# Minibinder variants against the exodeoxyribonuclease 7 small subunit

A methionine stands out in this site on the exodeoxyribonuclease 7 small subunit from Betaproteobacteria: it meets both the first and second helices of a 90-residue minibinder and offers a backbone hydrogen bond as well.

Target: MPASKAKTSTKTGDKDTLEPTLSFEQAFAELEGIVAQMESGQMPLEASLEAYKRGNLLLGFCQQSLADVEQQVKVLNERQQLAPFNTND

Starting binder: SPKENAALALSIYEFGADNVEDGSNKHMIRFLKMIFRLLRRYASPETVKRLERMIKKAEEAAGKDPEKARRLIKEALEEFYKTIKEIMNQ

This is the structural model for those sequences.
């Protein structure tokens, strides 16, 4: 490993990342892992509820990530004044 | 539990249905497989076999005929929704 790139910018990092699709794929992979756990049928009820809640959170993240990419492409193509994420939260 | 499995499957179904027209067929097939995995323990053997075949047909079409694949994905989503509802109502 070239230690000169010790920033670990090649790893997963939602914060300050320029690759929304990378973040999307990480959420997608975690969702698949939750599905595998729930498929087993061996989770206690409380763990199963937590897995369900986490899965929904990940799905919401996936939806937001796709919307952000689509908006950024639209803005770049149309040169609209509005940027993605108008801080309406 | 079948309740939590069906609830998550419903959430994945809703995401897939919202994106089936504009989404990648590859991603849609991955969603179908996730829903299948959540439901297969709780559906009848006949239903499991039918759902699995629908996924295979959609997957086969995705490599050759994207319009056919999209149609097959939509059909599979409808069958998955029925199965989800049946399990939720048990």
């Amino acid at each position: 490993m070239p230690a000169s790139k010790a920033k670990t910018s090649t790893k997963t990092g939602d914060k300050d990342t320029l690759e929304p699709t990378l973040s999307f794929e990480q959420a997608f992979a975690e969702l698949e892992g939750i599905v595998a756990q729930m498929e087993s049928g061996q989770m206690p009820l409380e763990a199963s509820l937590e897995a369900y809640k986490r899965g929904n959170l990940l799905l919401g993240f996936c939806q937001q990530s796709l919307a952000d990419v689509e908006q950024q492409v639209k803005v770049l193509n149309e040169r609209q004044q509005l940027a993605p994420f108008n801080t309406n939260d | 539990s079948p309740k939590e499995n069906a609830a998550l499957a419903l959430s994945i179904y809703e995401f897939g249905a919202d994106n089936v027209e504009d989404g990648s067929n590859k991603h849609m097939i991955r969603f179908l497989k996730m829903i299948f995995r959540l439901l297969r323990r709780y559906a009848s053997p006949e239903t499991v076999k039918r759902l699995e075949r629908m996924i295979k047909k959609a997957e086969e079409a995705a490599g050759k005929d994207p319009e056919k694949a999209r149609r097959l994905i939509k059909e599979a989503l409808e069958e998955f929704y029925k199965t989800i509802k049946e399990i939720m109502n048990q």

All structures and binding outcomes here are computed predictions, not assay measurements.

At the start, binder Asn5, Leu8 and Leu38 gather around that methionine, target Met38. The binder's first helix runs along the target from Ser48 to Leu66, while its second covers target Phe24 to Ser40. Each variant is built on the best design so far and compared with it.

## Variant 1: I12K

Is I12K worth making in the binder?

Result: Probably not; binding is predicted to fall sharply. Binder Ile12, in the first helix, rests against target Leu59. With lysine there, no reliable bound arrangement emerges. A likely reason is the cost of burying a charge against a nonpolar surface.

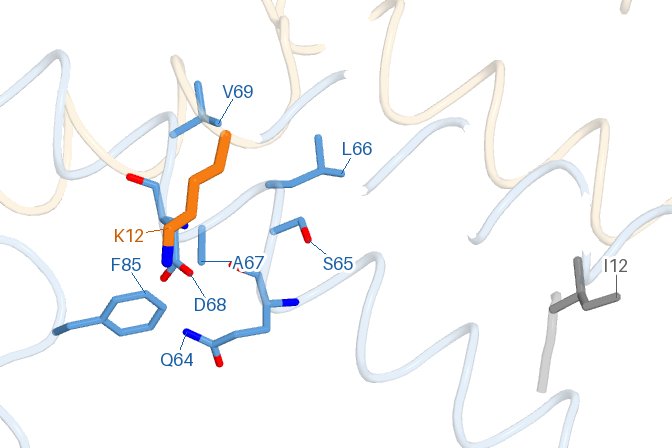
I12K, with the variant laid onto the earlier pose, shows the old side chain in gray, the new in orange and target residues, including Gln64, Leu66 and Val69, in blue. In every panel, a dashed line is a polar contact in that particular model; some don't hold up in repeat predictions, and the text doesn't count them.

## Variant 2: R37P

Does R37P leave binding unchanged?

Result: No, predicted binding goes down steeply. Binder Arg37, in the second helix, touches target Val35 and Ala36 and forms a salt bridge with target Glu39. The proline variant cannot be placed on the target with confidence. Proline lacks both the charge and a backbone amide hydrogen, so it probably disrupts the helix as well as the salt bridge.

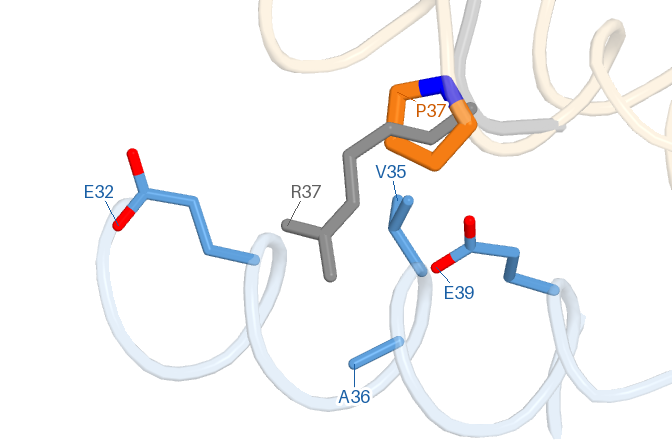
R37P is shown with target Glu32, Val35, Ala36 and Glu39.

## Variant 3: L8Y

Would the L8Y variant outcompete the best design so far for the target?

Result: No, it is predicted to lose. Binder Leu8, in the first helix, nestles among target Met38, Tyr52 and Gly55. The variant's placement is uncertain, leaving no new contacts to interpret. Tyrosine's large ring with its polar hydroxyl may be hard to accommodate in this mostly nonpolar pocket.

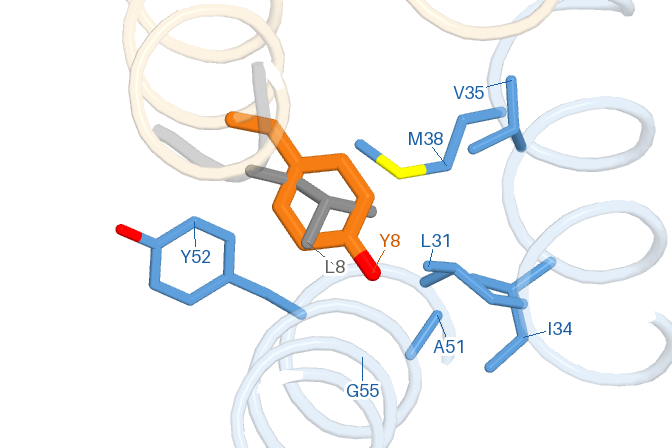
L8Y is shown with target residues including Met38, Tyr52 and Gly55.

## Variant 4: G23L

G23L: keep or toss, as far as binding goes?

Result: Keep; predicted binding improves greatly. Binder Gly23, in the loop between the first two helices, has no lasting contact with the target, whereas leucine reaches target Leu66. Elsewhere, binder Ile12 gains contact with target Leu31, and binder Asp22 settles against target Leu18, their backbones joined by a hydrogen bond. Leucine probably extends the nonpolar interface and may also steady the loop. G23L is carried forward.

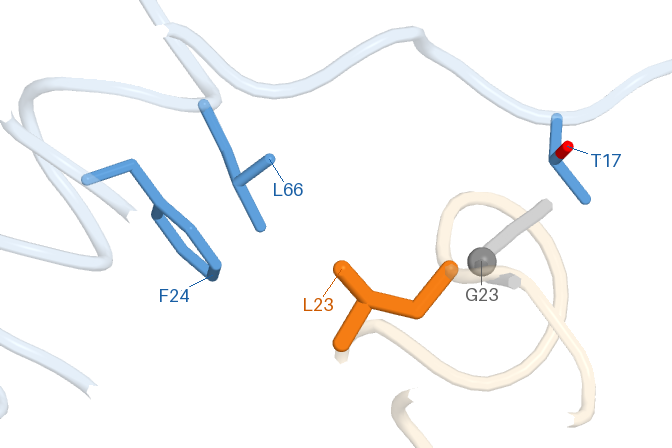
G23L is shown with target Thr17, Phe24 and Leu66, the old binder laid onto the new pose.

## Variant 5: F15R and D22L

What happens to binding when the binder carries F15R and D22L?

Result: Binding is expected to deteriorate badly. In the first helix, binder Phe15 lies across target Leu59, Cys62, Gln63 and Leu66; arginine retains only Leu59 and Gln63. At that helix's end, binder Leu22 touches target Leu66 and Glu70 but gives up the backbone bond to target Leu18. Either a charge on the nonpolar patch or the lost bond could be responsible, and this pair cannot separate them.

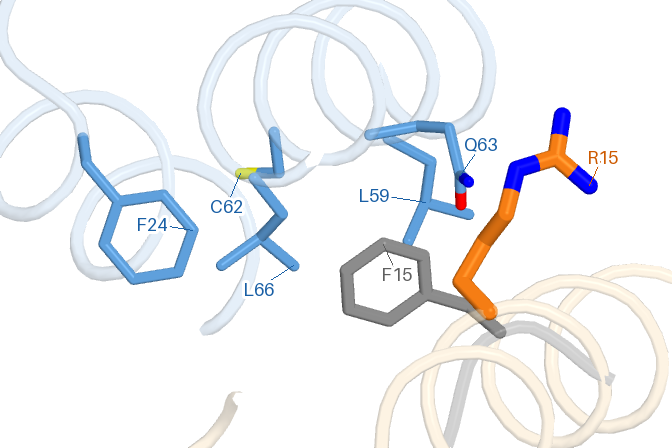
F15R is shown with target Phe24, Leu59, Cys62, Gln63 and Leu66.

## Variant 6: L8F and N25L

Assume L8F and N25L are introduced. Is binding predicted to drop?

Result: Yes, it is predicted to drop. Binder Phe8 keeps leucine's partners and adds target Leu31 and Ile34. In the second helix, binder Asn25 touches target Asp14 and makes a backbone hydrogen bond to it, and leucine does neither. Binder Asp22 also loses its hold on target Leu18. Weaker attachment to this target loop may explain the drop, though neither change is isolated.

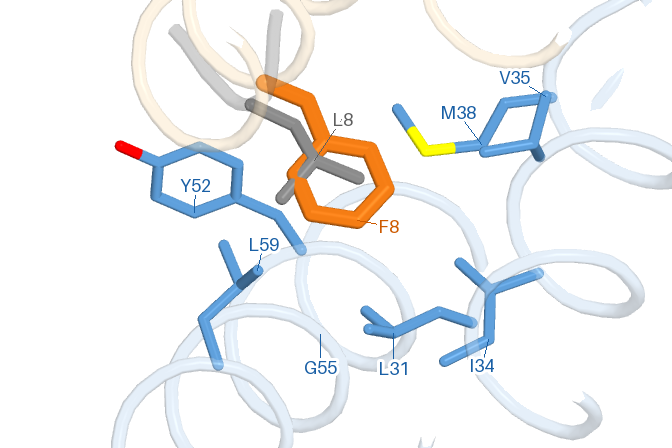
L8F is shown with target residues including Leu31, Ile34, Met38 and Tyr52.

## Variant 7: N5I

Would N5I be a worthwhile change?

Result: Probably not; weaker binding is predicted. Binder Asn5, early in the first helix, lies against target Met38 and hydrogen-bonds to its backbone. Isoleucine only grazes that residue, and some packing elsewhere disappears. Its side chain cannot form the hydrogen bond, which plausibly accounts for part of the loss.

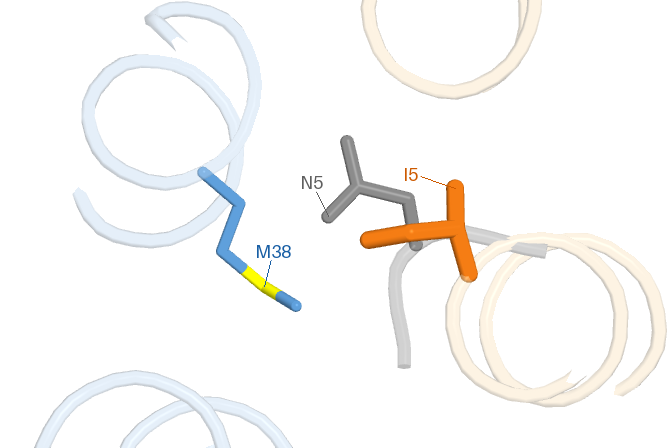
N5I is shown with target Met38.

## Variant 8: L8F and D22K

Do L8F and D22K together leave binding unchanged?

Result: Yes, predicted binding is about the same. Binder Phe8 again reaches target Leu31 and Ile34. Binder Asp22 sits near the like charge of target Glu70, whereas lysine forms a salt bridge with it and preserves the backbone bond to target Leu18. However, binder Asn5 loses its packing against target Met38, as does binder Ile12 against target Leu31. Gains and losses may cancel, and the pair is not adopted.

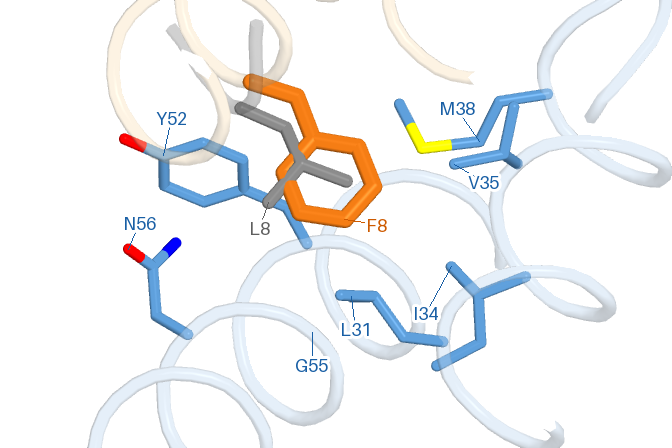
L8F is shown with target residues including Leu31, Ile34, Met38 and Gly55.

## Variant 9: D18K and D22K

Would a variant with D18K and D22K outcompete the best design so far?

Result: Yes, the prediction is that it would. Binder Asp18, in the first helix, has no stable target partner, but lysine there reaches target Gln63. Binder Lys22 again pairs with target Glu70 while holding target Leu18, and binder Glu67 gains contact with target Thr12. Replacing negative charges with positive ones probably suits the area around target Glu70, although neither lysine can be credited alone. Both are carried forward with G23L.

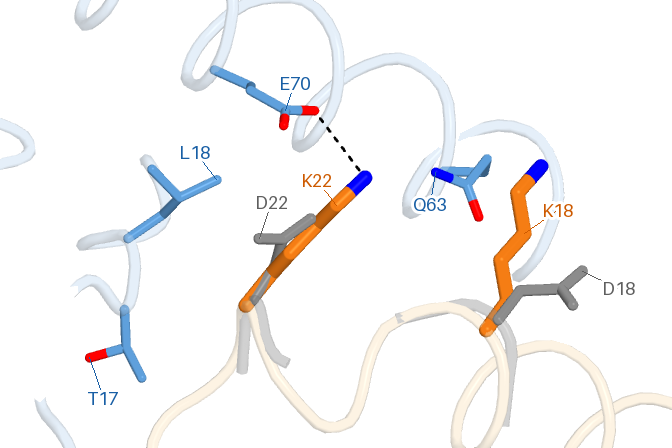
D18K and D22K are shown with target Thr17, Leu18, Gln63 and Glu70.

## Variant 10: N5A and L8F

N5A with L8F: keep or toss?

Result: Toss; modelled binding worsens. Alanine at binder position 5 loses both the packing and the hydrogen bond with target Met38. Binder Phe8 adds target Leu31, but binder Ile12 loses that same partner, and binder Glu4 and Ala7 lose touch with target Ser48 and Tyr52, respectively. The outcome agrees with N5I in suggesting that the asparagine matters, though L8F may share the blame.

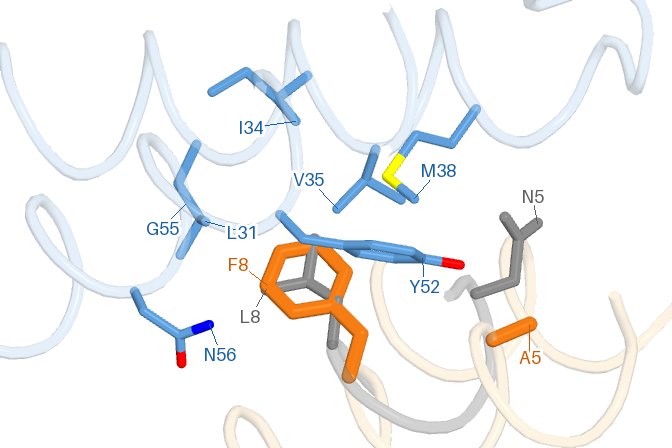
N5A and L8F are shown with target residues including Leu31, Met38, Tyr52 and Gly55.

## Variant 11: F31Y

How does binding respond when the binder carries F31Y?

Result: Binding is predicted to deteriorate. Either ring at this second-helix position rests on target Phe28, so the direct contact does not explain the result. Elsewhere, binder Ile12, Phe15 and Asn25 lose their packing against target Leu31, Phe24 and Asp14, respectively. The added hydroxyl may fit poorly in nonpolar surroundings and nudge the interface.

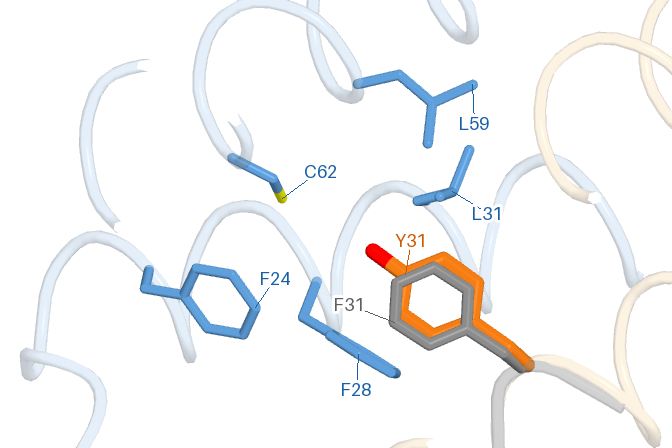
F31Y is shown with target Phe24, Phe28, Leu31, Leu59 and Cys62.

## Variant 12: F15M

Suppose F15M is introduced. Is binding predicted to drop?

Result: No, it is predicted to stay about level. Methionine keeps phenylalanine's contacts with target Leu59, Cys62 and Gln63, though not Phe24, so a flexible nonpolar chain seems able to replace the ring. Binder Asn5 also loses its hydrogen bond here, a hint that this bond alone does not decide the outcome. The binder keeps Phe15.

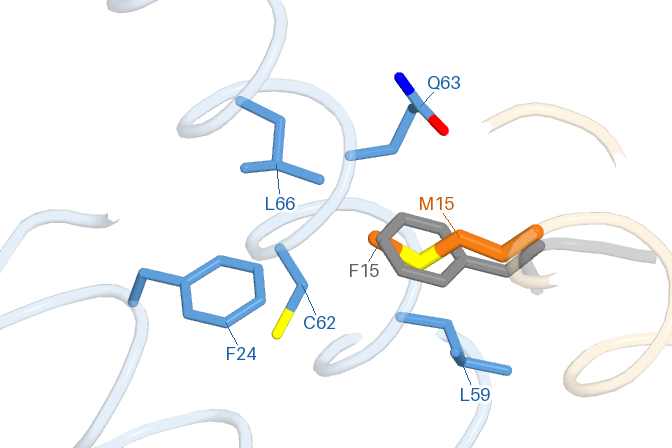
F15M is shown with target Phe24, Leu59, Cys62, Gln63 and Leu66.

## Variant 13: R30Y

Is R30Y worth adding to the binder?

Result: Not for binding; little change is expected. Binder Arg30, in the second helix, leans on target Phe28 and forms salt bridges with target Glu25 and Glu32. Tyrosine keeps only the Phe28 contact. Binder Arg37 picks up a salt bridge with target Glu32, which may compensate. The binder keeps Arg30.

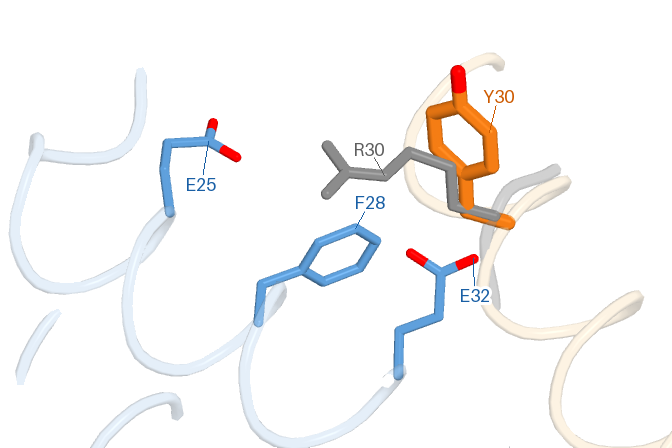
R30Y is shown with target Glu25, Phe28 and Glu32.

## Variant 14: M34I

Does M34I leave binding as it is?

Result: Yes, computed binding is essentially unchanged. Binder Met34, in the second helix, spans target Phe28, Leu31, Glu32 and Val35. The shorter isoleucine misses Phe28 but keeps the rest, apparently covering enough of this largely nonpolar surface. The change is not carried forward.

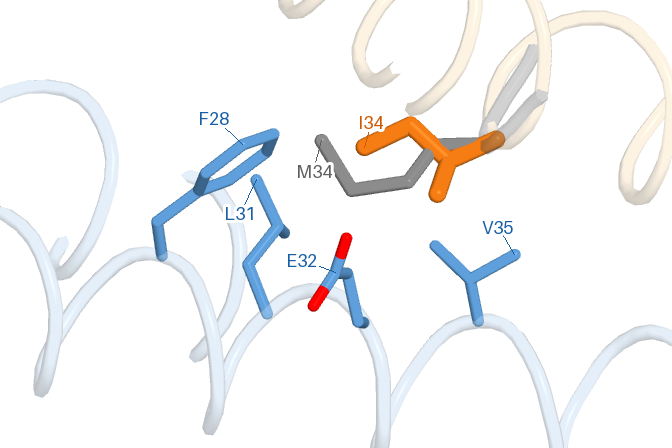
M34I is shown with target Phe28, Leu31, Glu32 and Val35.

## Variant 15: K18Y

Would the K18Y variant beat the best design so far in competing for the target?

Result: Plausibly not; they are predicted to be evenly matched. Tyrosine at binder position 18 touches target Gln63, just as lysine does. This suggests that the position does not require a positive charge. The binder keeps Lys18.

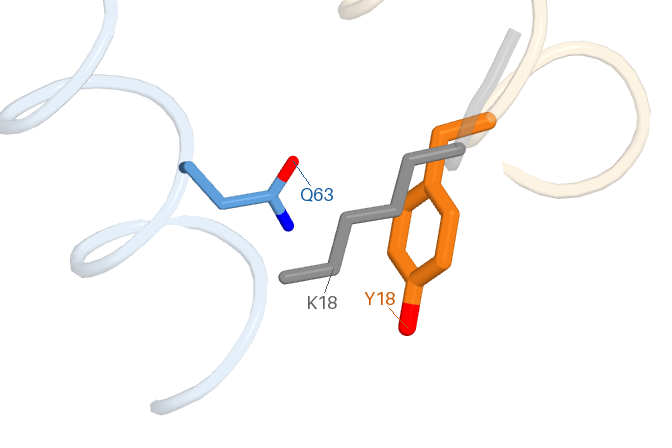
K18Y is shown with target Gln63.

## Variant 16: H27F and F31I

H27F with F31I: keep or toss, for binding?

Result: Either; predicted binding hardly moves. Binder His27, in the second helix, touches target Pro20, Glu25 and Phe28, with a hydrogen bond to the glutamate. Phenylalanine instead touches target Pro20 and Phe24, while binder Ile31 maintains the contact with target Phe28. New nonpolar packing may offset the lost bond, but the separate effects are unknown. Neither change is adopted.

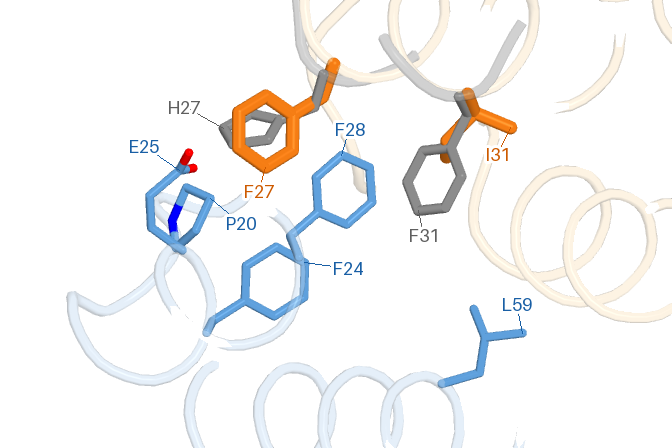
H27F and F31I are shown with target Pro20, Phe24, Glu25, Phe28 and Leu59.

## The final design

The best design overall is variant 9, carrying D18K, D22K and G23L. It is predicted to bind far better than the start, and its interface is modelled with confidence.

Final binder: SPKENAALALSIYEFGAKNVEKLSNKHMIRFLKMIFRLLRRYASPETVKRLERMIKKAEEAAGKDPEKARRLIKEALEEFYKTIKEIMNQ

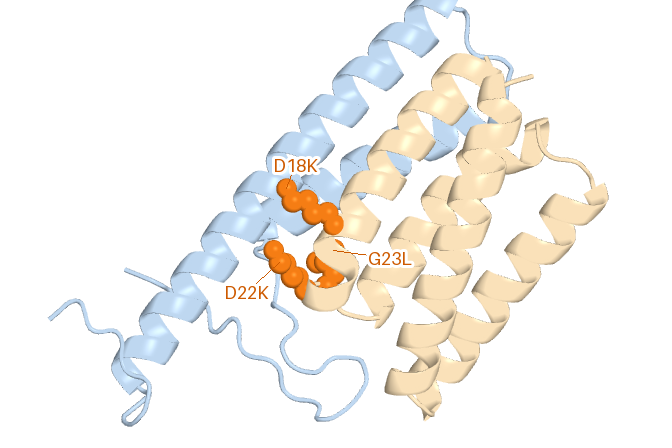
The whole final complex shows the target in pale blue, the binder in pale orange and the side chains that differ from the start as orange spheres.

## What this target wants from a binder

The predictions favor a nonpolar core at binder positions 8, 12, 15, 31 and 34, covering target Phe28, Leu31, Val35, Met38 and Leu59. Leucine suits position 8 and isoleucine position 12, while 15 accepts phenylalanine or methionine and 34 accepts methionine or isoleucine. The clearest predicted gain comes from extending this core to target Leu66 with leucine at binder position 23.

Around the core, they favor binder Asn5 against target Met38, binder Arg37 near target Glu39, and backbone bonds from binder positions 22 and 25 to target Leu18 and Asp14. Lysines at binder positions 18 and 22 are favored together over aspartates, with the latter facing target Glu70. Binder positions 18 and 30 also tolerate tyrosine.

The predictions argue against charge in the core, at binder position 12 and possibly 15, as well as tyrosine at 8 or 31, nonpolar replacements at 5, and proline within the helix at 37.